A valine on a strand of the acyl-coenzyme A thioesterase THEM4 from Desulfocapsaceae was the most distinctive residue of the site, with side chains from different helices of an 87-residue minibinder converging on it. The structures and binding outcomes described here were all computed, with no measured affinities behind them.

Target sequence: MKKEAVIQSPGSHDGCVVCGRNNPFSLGLQFYSTGAEGVEGSFVGGPHLQGYAGILHGGVISAVLDSAMVHCLLQRNIKAVTADLRVRFLHSIPCSSQVTIRAWLTCAVSTLYEVKAEAWVDGRRMAKAQAKFMQSEDVE

Starting binder: SPLERAVYEAARELARQIAAHGPDSPQAARAAEQVIFNMLTKFFPPWDEEETAAVNRERFRRMYEMIATFPEPVQRVLRRRMAEEQQ

Predicted starting complex, target first:
């Protein structure tokens, strides 16, 4: 499958801690389309992202999963805010791992969207998430 | 159940907003979104169930079945908003 980079709206995520291009603390993570409803991205961690010694912080994993799900909507030109987010941590991720993130849209109704995401290391699913998003004209 | 109660409470609030501000008002729109949000939560498929077209059709069938129990002005607003997203 050809991967096409998801292009963010000007200014919308420039300062984002996950994908922002104007945030020196950002992971700089870029997501690519995997089809009509999905995206994929990857990053290599490091000790600066640990929670417990040597283990990738659960909050970082959650932020990356949320960002992937947002990008499913961004590729459809939808501005939305996270209304709820549920993350299940299946296995600890060593903080220097190469982590693959996949997300896909599962439902759209009215201005509401449901999205799922997964984090993978070496072919093993390490975490999964689901969220409901609300389309919002108030987000810039 | 608590989830069912949350849906009916949101539907009653939508009815109040329609009566106070009209069915096309921003207040009615926000209340309608809350009803839909609560229904999506109530009828969420099991965490690991595959999201197929059949599963989504049944989920929406059950949501529409619940909508049919609401007062007609509420039904009209909800059906309009939900139909717009299924096209």
């Amino acid at each position: 499958m050809k991967k096409e980079a998801v292009i963010q709206s000007p200014g919308s995520h420039d300062g984002c801690v996950v994908c922002g291009r104007n945030n020196p603390f950002s992971l700089g993570l870029q997501f690519y389309s995997t089809g009509a409803e999905g995206v994929e991205g990857s990053f290599v961690g490091g000790p600066h992202l640990q929670g417990y010694a040597g283990i990738l912080h659960g909050g970082v994993i959650s932020a990356v999963l949320d960002s992937a799900m947002v990008h499913c909507l961004l590729q459809r030109n939808i501005k939305a805010v996270t209304a709820d987010l549920r993350v299940r941590f299946l296995h600890s991720i060593p903080c220097s791992s190469q982590v693959t993130i996949r997300a896909w849209l599962t439902c759209a109704v009215s201005t509401l969207y449901e999205v799922k995401a997964e984090a993978w290391v070496d072919g093993r699913r390490m975490a999964k998430a689901q969220a409901k998003f609300m389309q919002s004209e108030d987000v810039e | 159940s608590p989830l069912e109660r949350a849906v009916y409470e949101a539907a009653r609030e939508l009815a109040r907003q329609i009566a106070a501000h009209g069915p096309d008002s921003p207040q009615a729109a926000r209340a309608a979104e809350q009803v839909i949000f609560n229904m999506l939560t109530k009828f969420f498929p099991p965490w690991d169930e595959e999201e197929t077209a059949a599963v989504n059709r049944e989920r929406f069938r059950r949501m529409y079945e619940m909508i049919a129990t609401f007062p007609e002005p509420v039904q009209r607003v909800l059906r309009r908003r939900m139909a717009e997203e299924q096209q």

That valine, Val109, formed a nonpolar patch with the target's Cys107 and Leu112, covered by the binder's Ile36, Phe37, Leu40, Phe60 and Met82. Beside it, the target's Ser110 and Thr111 lay in a loop, while strands bearing Arg86, Lys116, Lys128 and Lys132 presented a basic face, interrupted by Glu114.

The first variant, D48Q, was predicted to bind far worse than the start. The binder's loop residue Asp48 had formed a salt bridge with the target's Lys128, and with glutamine there the complex could not be modelled reliably. A neutral amide cannot supply an ion pair, so the charge probably mattered.

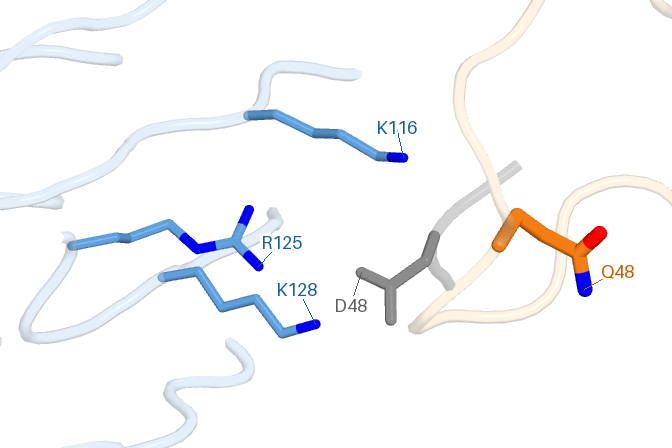
D48Q laid onto the earlier design's pose, with the old side chain gray, the new one orange and the target's Lys116, Arg125 and Lys128 blue. These views use one predicted model apiece and draw its polar contacts as dashes; some don't hold up in repeat predictions, and the text doesn't count them.

E85N, also made from the start, was predicted to boost binding. In the binder's terminal loop, Glu85 had simply rested against the target's Val109. Asn85 made main-chain hydrogen bonds with Val109 and Ser110, and further ones to the Ser110 backbone and Tyr113. The shorter, neutral side chain seemed to let the two backbones pair, and the edit was carried forward.

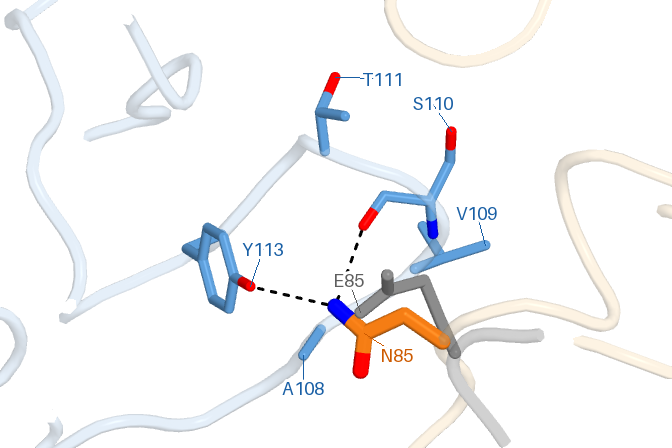
E85N beside the target's Val109, Ser110 and Tyr113.

Combining E33D, L40P and D48A gave what was expected to be a much weaker binder than the best design so far. No dependable pose emerged. The binder's Glu33 had hydrogen-bonded to the target's Ser110 and Thr111, and Leu40 had covered Val109 and Leu112. A shorter acid, a proline within the second helix and removal of the Asp48 charge could each have contributed.

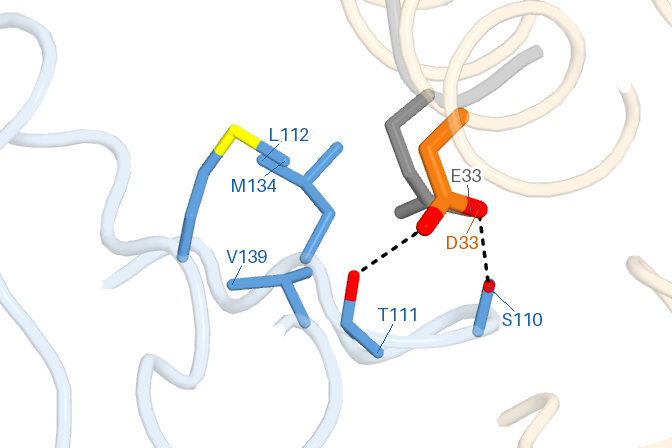
E33D near the target's Ser110, Thr111 and Met134.

With F60I, the design was predicted to bind worse. From the binder's third helix, Phe60 had lain across the target's Cys107 and Val109, whereas isoleucine only grazed Val109. The binder's Leu40 also lost contact with that valine, suggesting that the ring's reach helped hold the nonpolar cluster together.

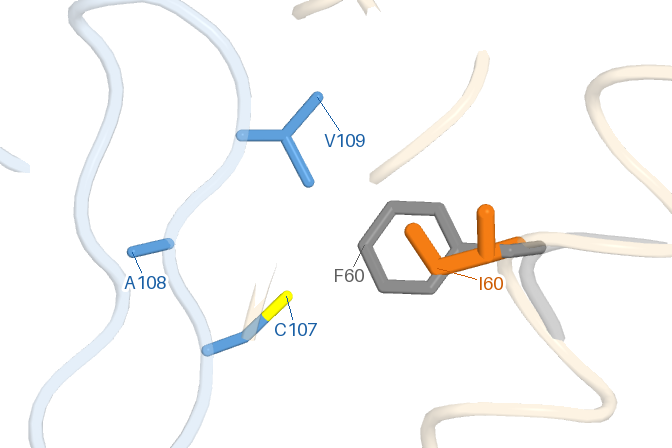
F60I opposite the target's Cys107, Ala108 and Val109.

The edits E33Y, L40F and R81N were together predicted to diminish binding greatly. The binder could not be placed with confidence. Its Arg81, on the fourth helix, had only brushed the target's Ser110 and Thr111, so crowding by aromatic rings at the more engaged positions 33 and 40 seemed the likelier cause, though neither was tested alone.

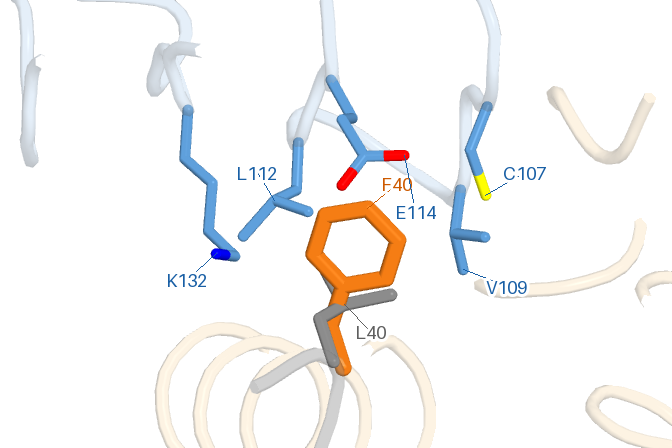
L40F among the target's Val109, Leu112, Glu114 and Lys132.

A variant pairing L40N with R81T was predicted to bind far worse. Its docking was uncertain, leaving only the old contacts as a guide. The binder's Leu40 had nestled against the target's Val109, Leu112, Glu114 and Lys132, and a polar amide would plausibly be a poor cover for the nonpolar part of that surface.

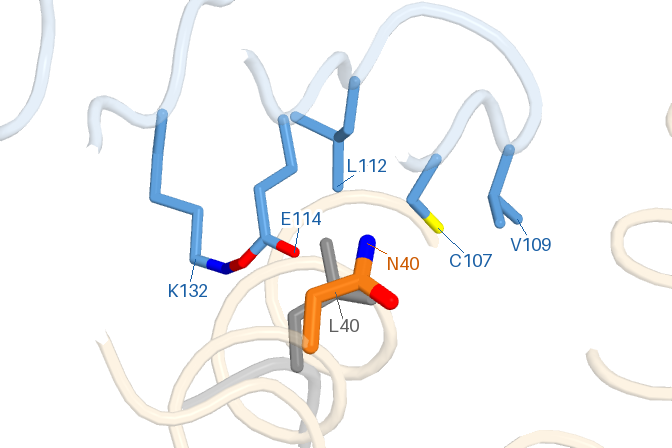
L40N facing the target's Cys107, Val109 and Leu112.

L40S with E51F was expected to make a weaker binder. Ser40 found a hydrogen bond to the target's Glu114 but gave up the packing on Val109 and Leu112. In the binder's central loop, Phe51 still touched the target's Thr106 but could not keep the salt bridge to Lys116. The new bond apparently did not repay these losses.

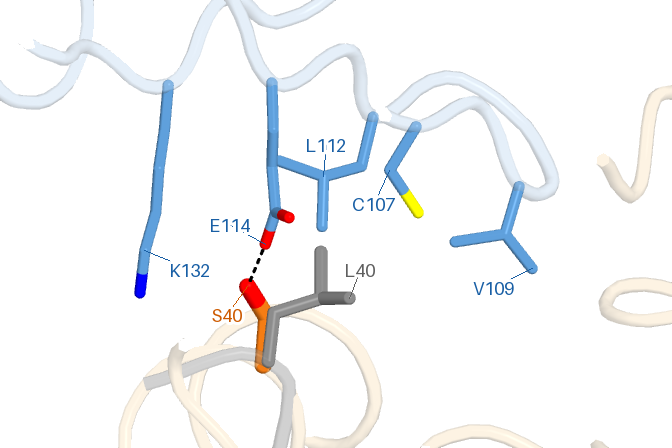
L40S with the target's Val109, Leu112 and Glu114.

For F37D, W47E and R81T together, the prediction was much worse binding. No reliable complex was obtained. The binder's Phe37 had contacted the target's Ala83, Asp84, Leu112 and Lys132, while Trp47 had spread over Arg86, Lys128, Ala129 and Gln130. Lysine and arginine offer aliphatic stems as well as charges, which may explain why acids were no substitute for rings here.

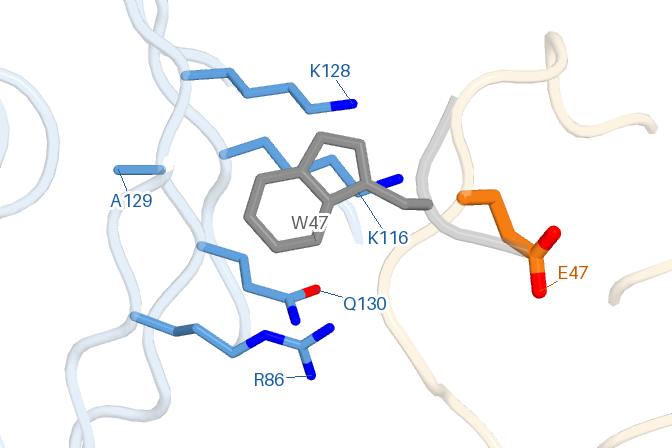
W47E laid onto the earlier design's pose, near the target's Arg86, Lys128 and Gln130.

The next variant carried L40D, E51L and F60R, and was predicted to bind far worse. It had no well-defined pose. Charges replaced two binder side chains that had covered the target's Val109, and leucine removed the acid paired with Lys116, so each edit arguably mismatched its surroundings.

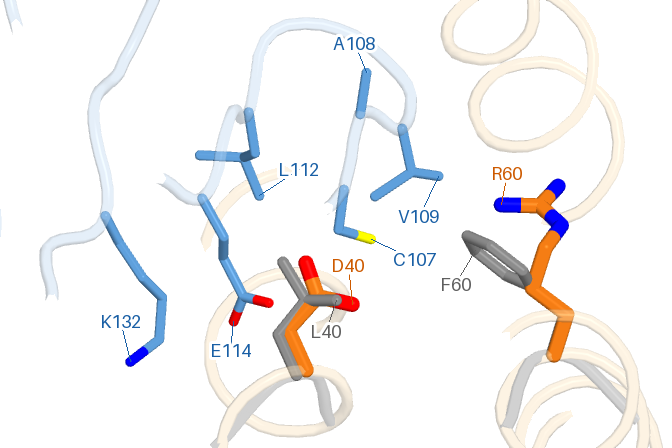
L40D and F60R laid onto the earlier design's pose, around the target's Cys107, Val109 and Leu112.

Together, L40V and E49S were predicted to diminish binding. Binder position 49 hardly met the target's Lys116 in either form. Val40 still packed on the nonpolar patch, but along the same helix Ile36 left the target's Leu112, and Glu33 lost hydrogen bonds to Ser110 and the Thr111 backbone. The shorter, branched side chain may have changed how the helix sat.

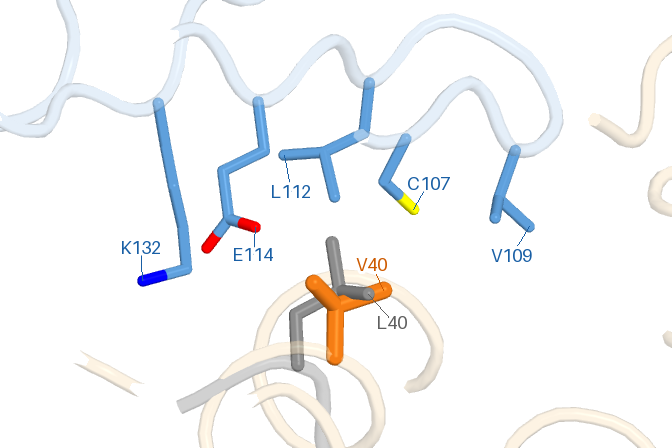
L40V against the target's Cys107, Val109 and Leu112.

F44R, D48H and Q87Y yielded a variant expected to be a far weaker binder. Its position on the target remained unresolved. The binder's Phe44 had leaned on the target's Glu114 and Gln130, and Gln87 had hydrogen-bonded to Glu37 and the Ala108 backbone. Adding arginine while removing Asp48 probably left the central loop ill suited to the basic face.

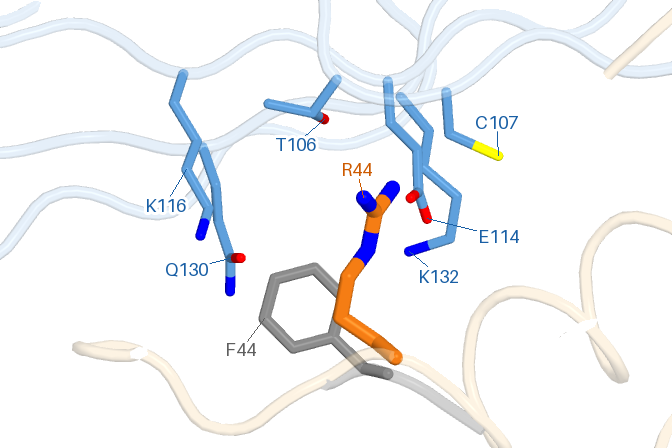
F44R laid onto the earlier design's pose, beside the target's Glu114, Gln130 and Lys132.

The combination of F44Q, R81S and Q86V was predicted to bind better. Gln44 exchanged ring packing for a hydrogen bond to the target's Lys132, Ser81 gained one to Ser110, and Val86 stayed peripheral. These gains may have outweighed hydrogen bonds lost by the binder's Glu33 and Asn56, although no single edit could be credited. All three were carried forward.

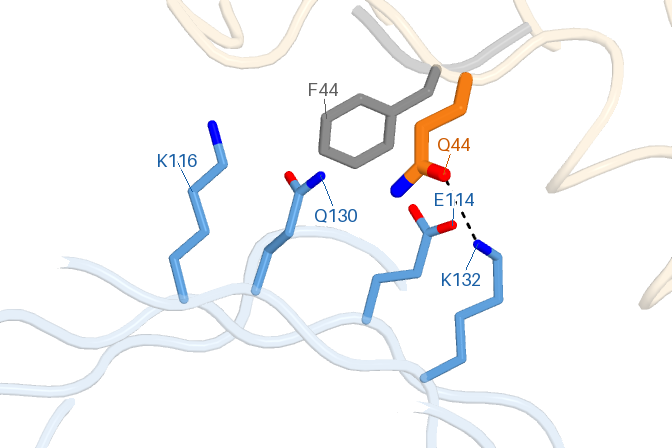
F44Q near the target's Glu114, Gln130 and Lys132.

The reversion S81R left predicted binding about the same. Arginine gave up the hydrogen bond to the target's Ser110, while the binder's Glu33 regained its bonds to Ser110 and the Thr111 backbone, perhaps in compensation. Ser81 was retained, but it seemed unlikely to have driven the preceding gain.

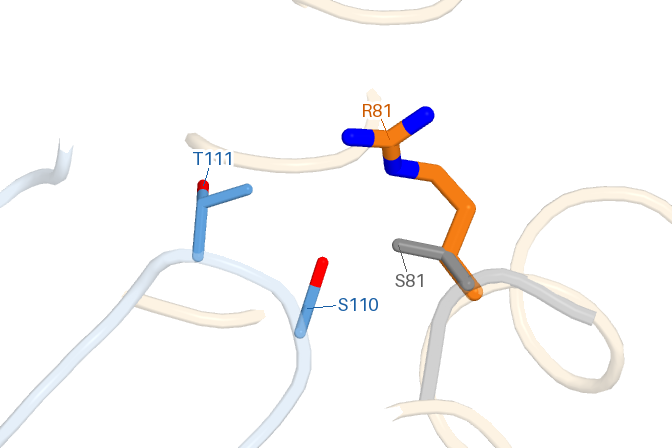
S81R next to the target's Ser110 and Thr111.

Q44E and V86Q together were predicted to boost binding. Binder position 86 remained marginal, whereas Glu44 formed salt bridges with the target's Arg86 and Lys132 and a hydrogen bond to Gln130, which also bonded to the binder's Trp47. Attraction to the basic residues presumably outweighed repulsion from the target's nearby Glu114. This variant became the best design so far.

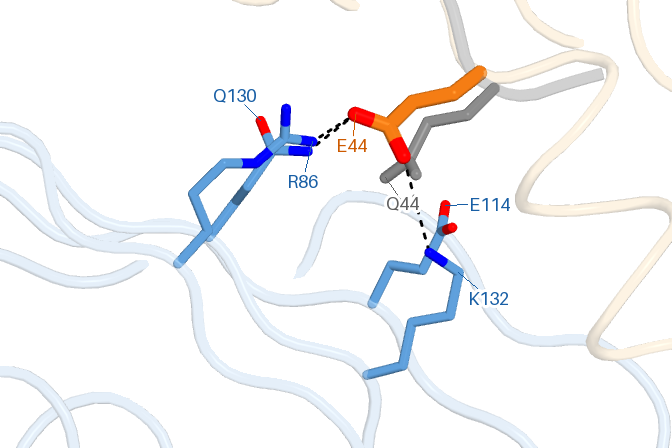
Q44E among the target's Arg86, Glu114, Gln130 and Lys132.

With E33Q, I36L and E51D, binding was expected to be essentially unchanged. Gln33 kept the hydrogen bond to the target's Thr111 and added one to the Gln135 backbone, and Asp51 preserved the Lys116 salt bridge. Against this, Leu36 made looser contact than isoleucine, and the binder's Thr41 lost its bond to Lys132. The changes appeared to cancel, and none was kept.

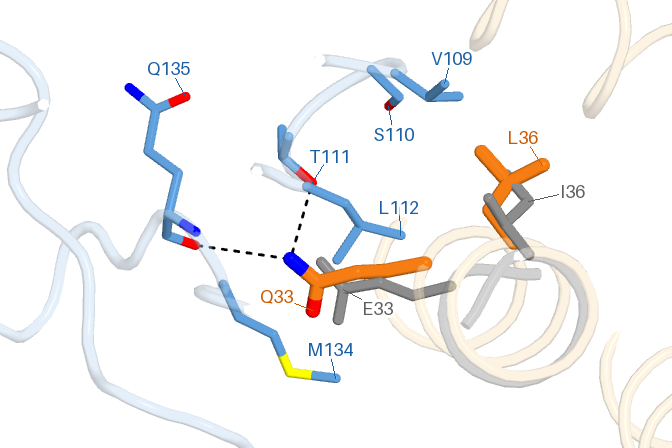
E33Q and I36L alongside the target's Val109, Thr111, Leu112 and Gln135.

The variant bearing F60W and N85R was predicted to bind much worse. Trp60 touched the target's Val109 but no longer Cys107, and Arg85 lay against Ser110 without the hydrogen bonds that asparagine had made to its backbone and to Tyr113. Either larger side chain could have spoiled a close fit.

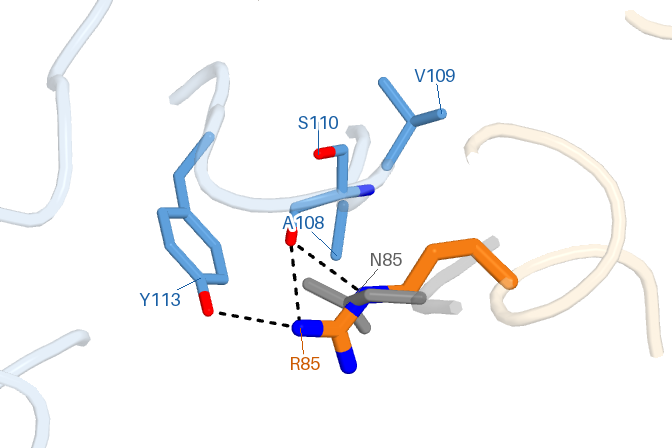
N85R beside the target's Val109, Ser110 and Tyr113.

On its own, M82Q was predicted to diminish binding sharply. Met82 had packed from the binder's fourth helix onto the target's Val109, which glutamine scarcely reached. The binder's Leu40 also left Val109, and Asn85 lost its main-chain pairing with Ser110. The nonpolar methionine thus appeared to support neighbouring contacts in a way that a similarly sized amide could not.

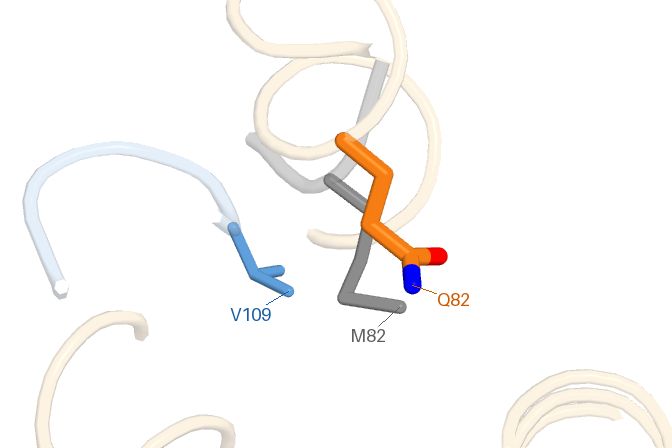
M82Q opposite the target's Val109.

E44D with E51N made little difference to predicted binding. Asp44 kept the salt bridges to the target's Arg86 and Lys132, though not the Gln130 hydrogen bond, and Asn51 met Lys116 through a hydrogen bond instead of an ion pair. Charge seemed to matter more than length at position 44. The best design so far stayed as it was.

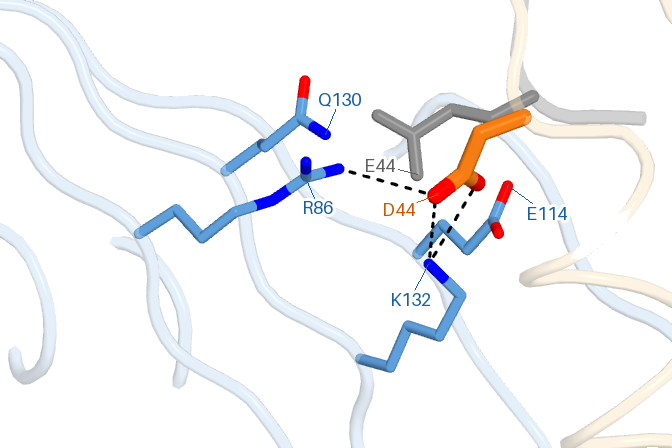
E44D near the target's Arg86, Gln130 and Lys132.

A variant with L40K, E44D and E51K was expected to be a much weaker binder. It gave no trustworthy pose. Since Asp44 had just been tolerated, the lysines were the likelier cause: one brought a charge to the nonpolar patch, and the other faced the target's Lys116 with a like charge.

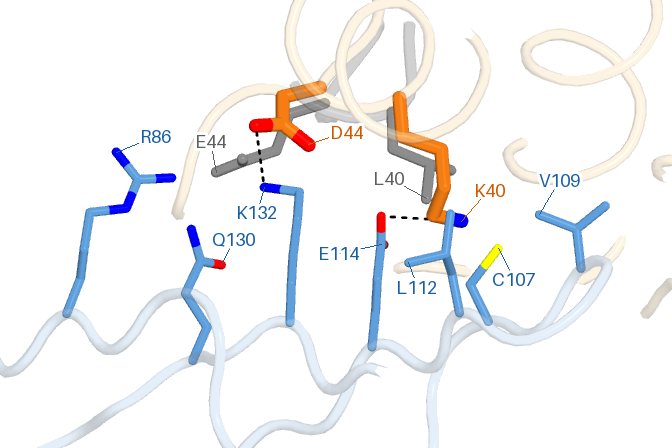
L40K and E44D laid onto the earlier design's pose, with the target's Arg86, Val109, Leu112 and Lys132.

The best design overall was the variant made by Q44E and V86Q. It differed from the start by F44E, R81S and E85N, had a confidently modelled interface, and was predicted to bind far better.

Final binder: SPLERAVYEAARELARQIAAHGPDSPQAARAAEQVIFNMLTKFEPPWDEEETAAVNRERFRRMYEMIATFPEPVQRVLRRSMAENQQ

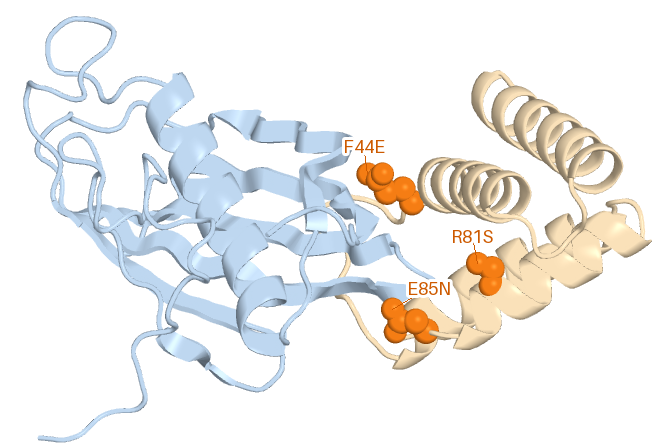
The whole final complex, with the target pale blue, the binder pale orange and the side chains that differ from the start as orange spheres.

Taken together, the predictions favored a fitted nonpolar cover for the target's Val109 patch, with leucine at binder position 40, phenylalanine at 60 and methionine at 82. Toward the basic face they favored acids at 44 and 48, an acid or asparagine at 51, and retention of the rings at 37 and 47, which were only tested together. Asparagine at 85 suited the backbone around the target's Ser110, while binder positions 33, 36 and 81 allowed some variation. The predictions argued against polar side chains on the nonpolar patch, reshaping the residues that covered it, removing the charge at 48, and pointing positive charges at the target's lysines and arginines.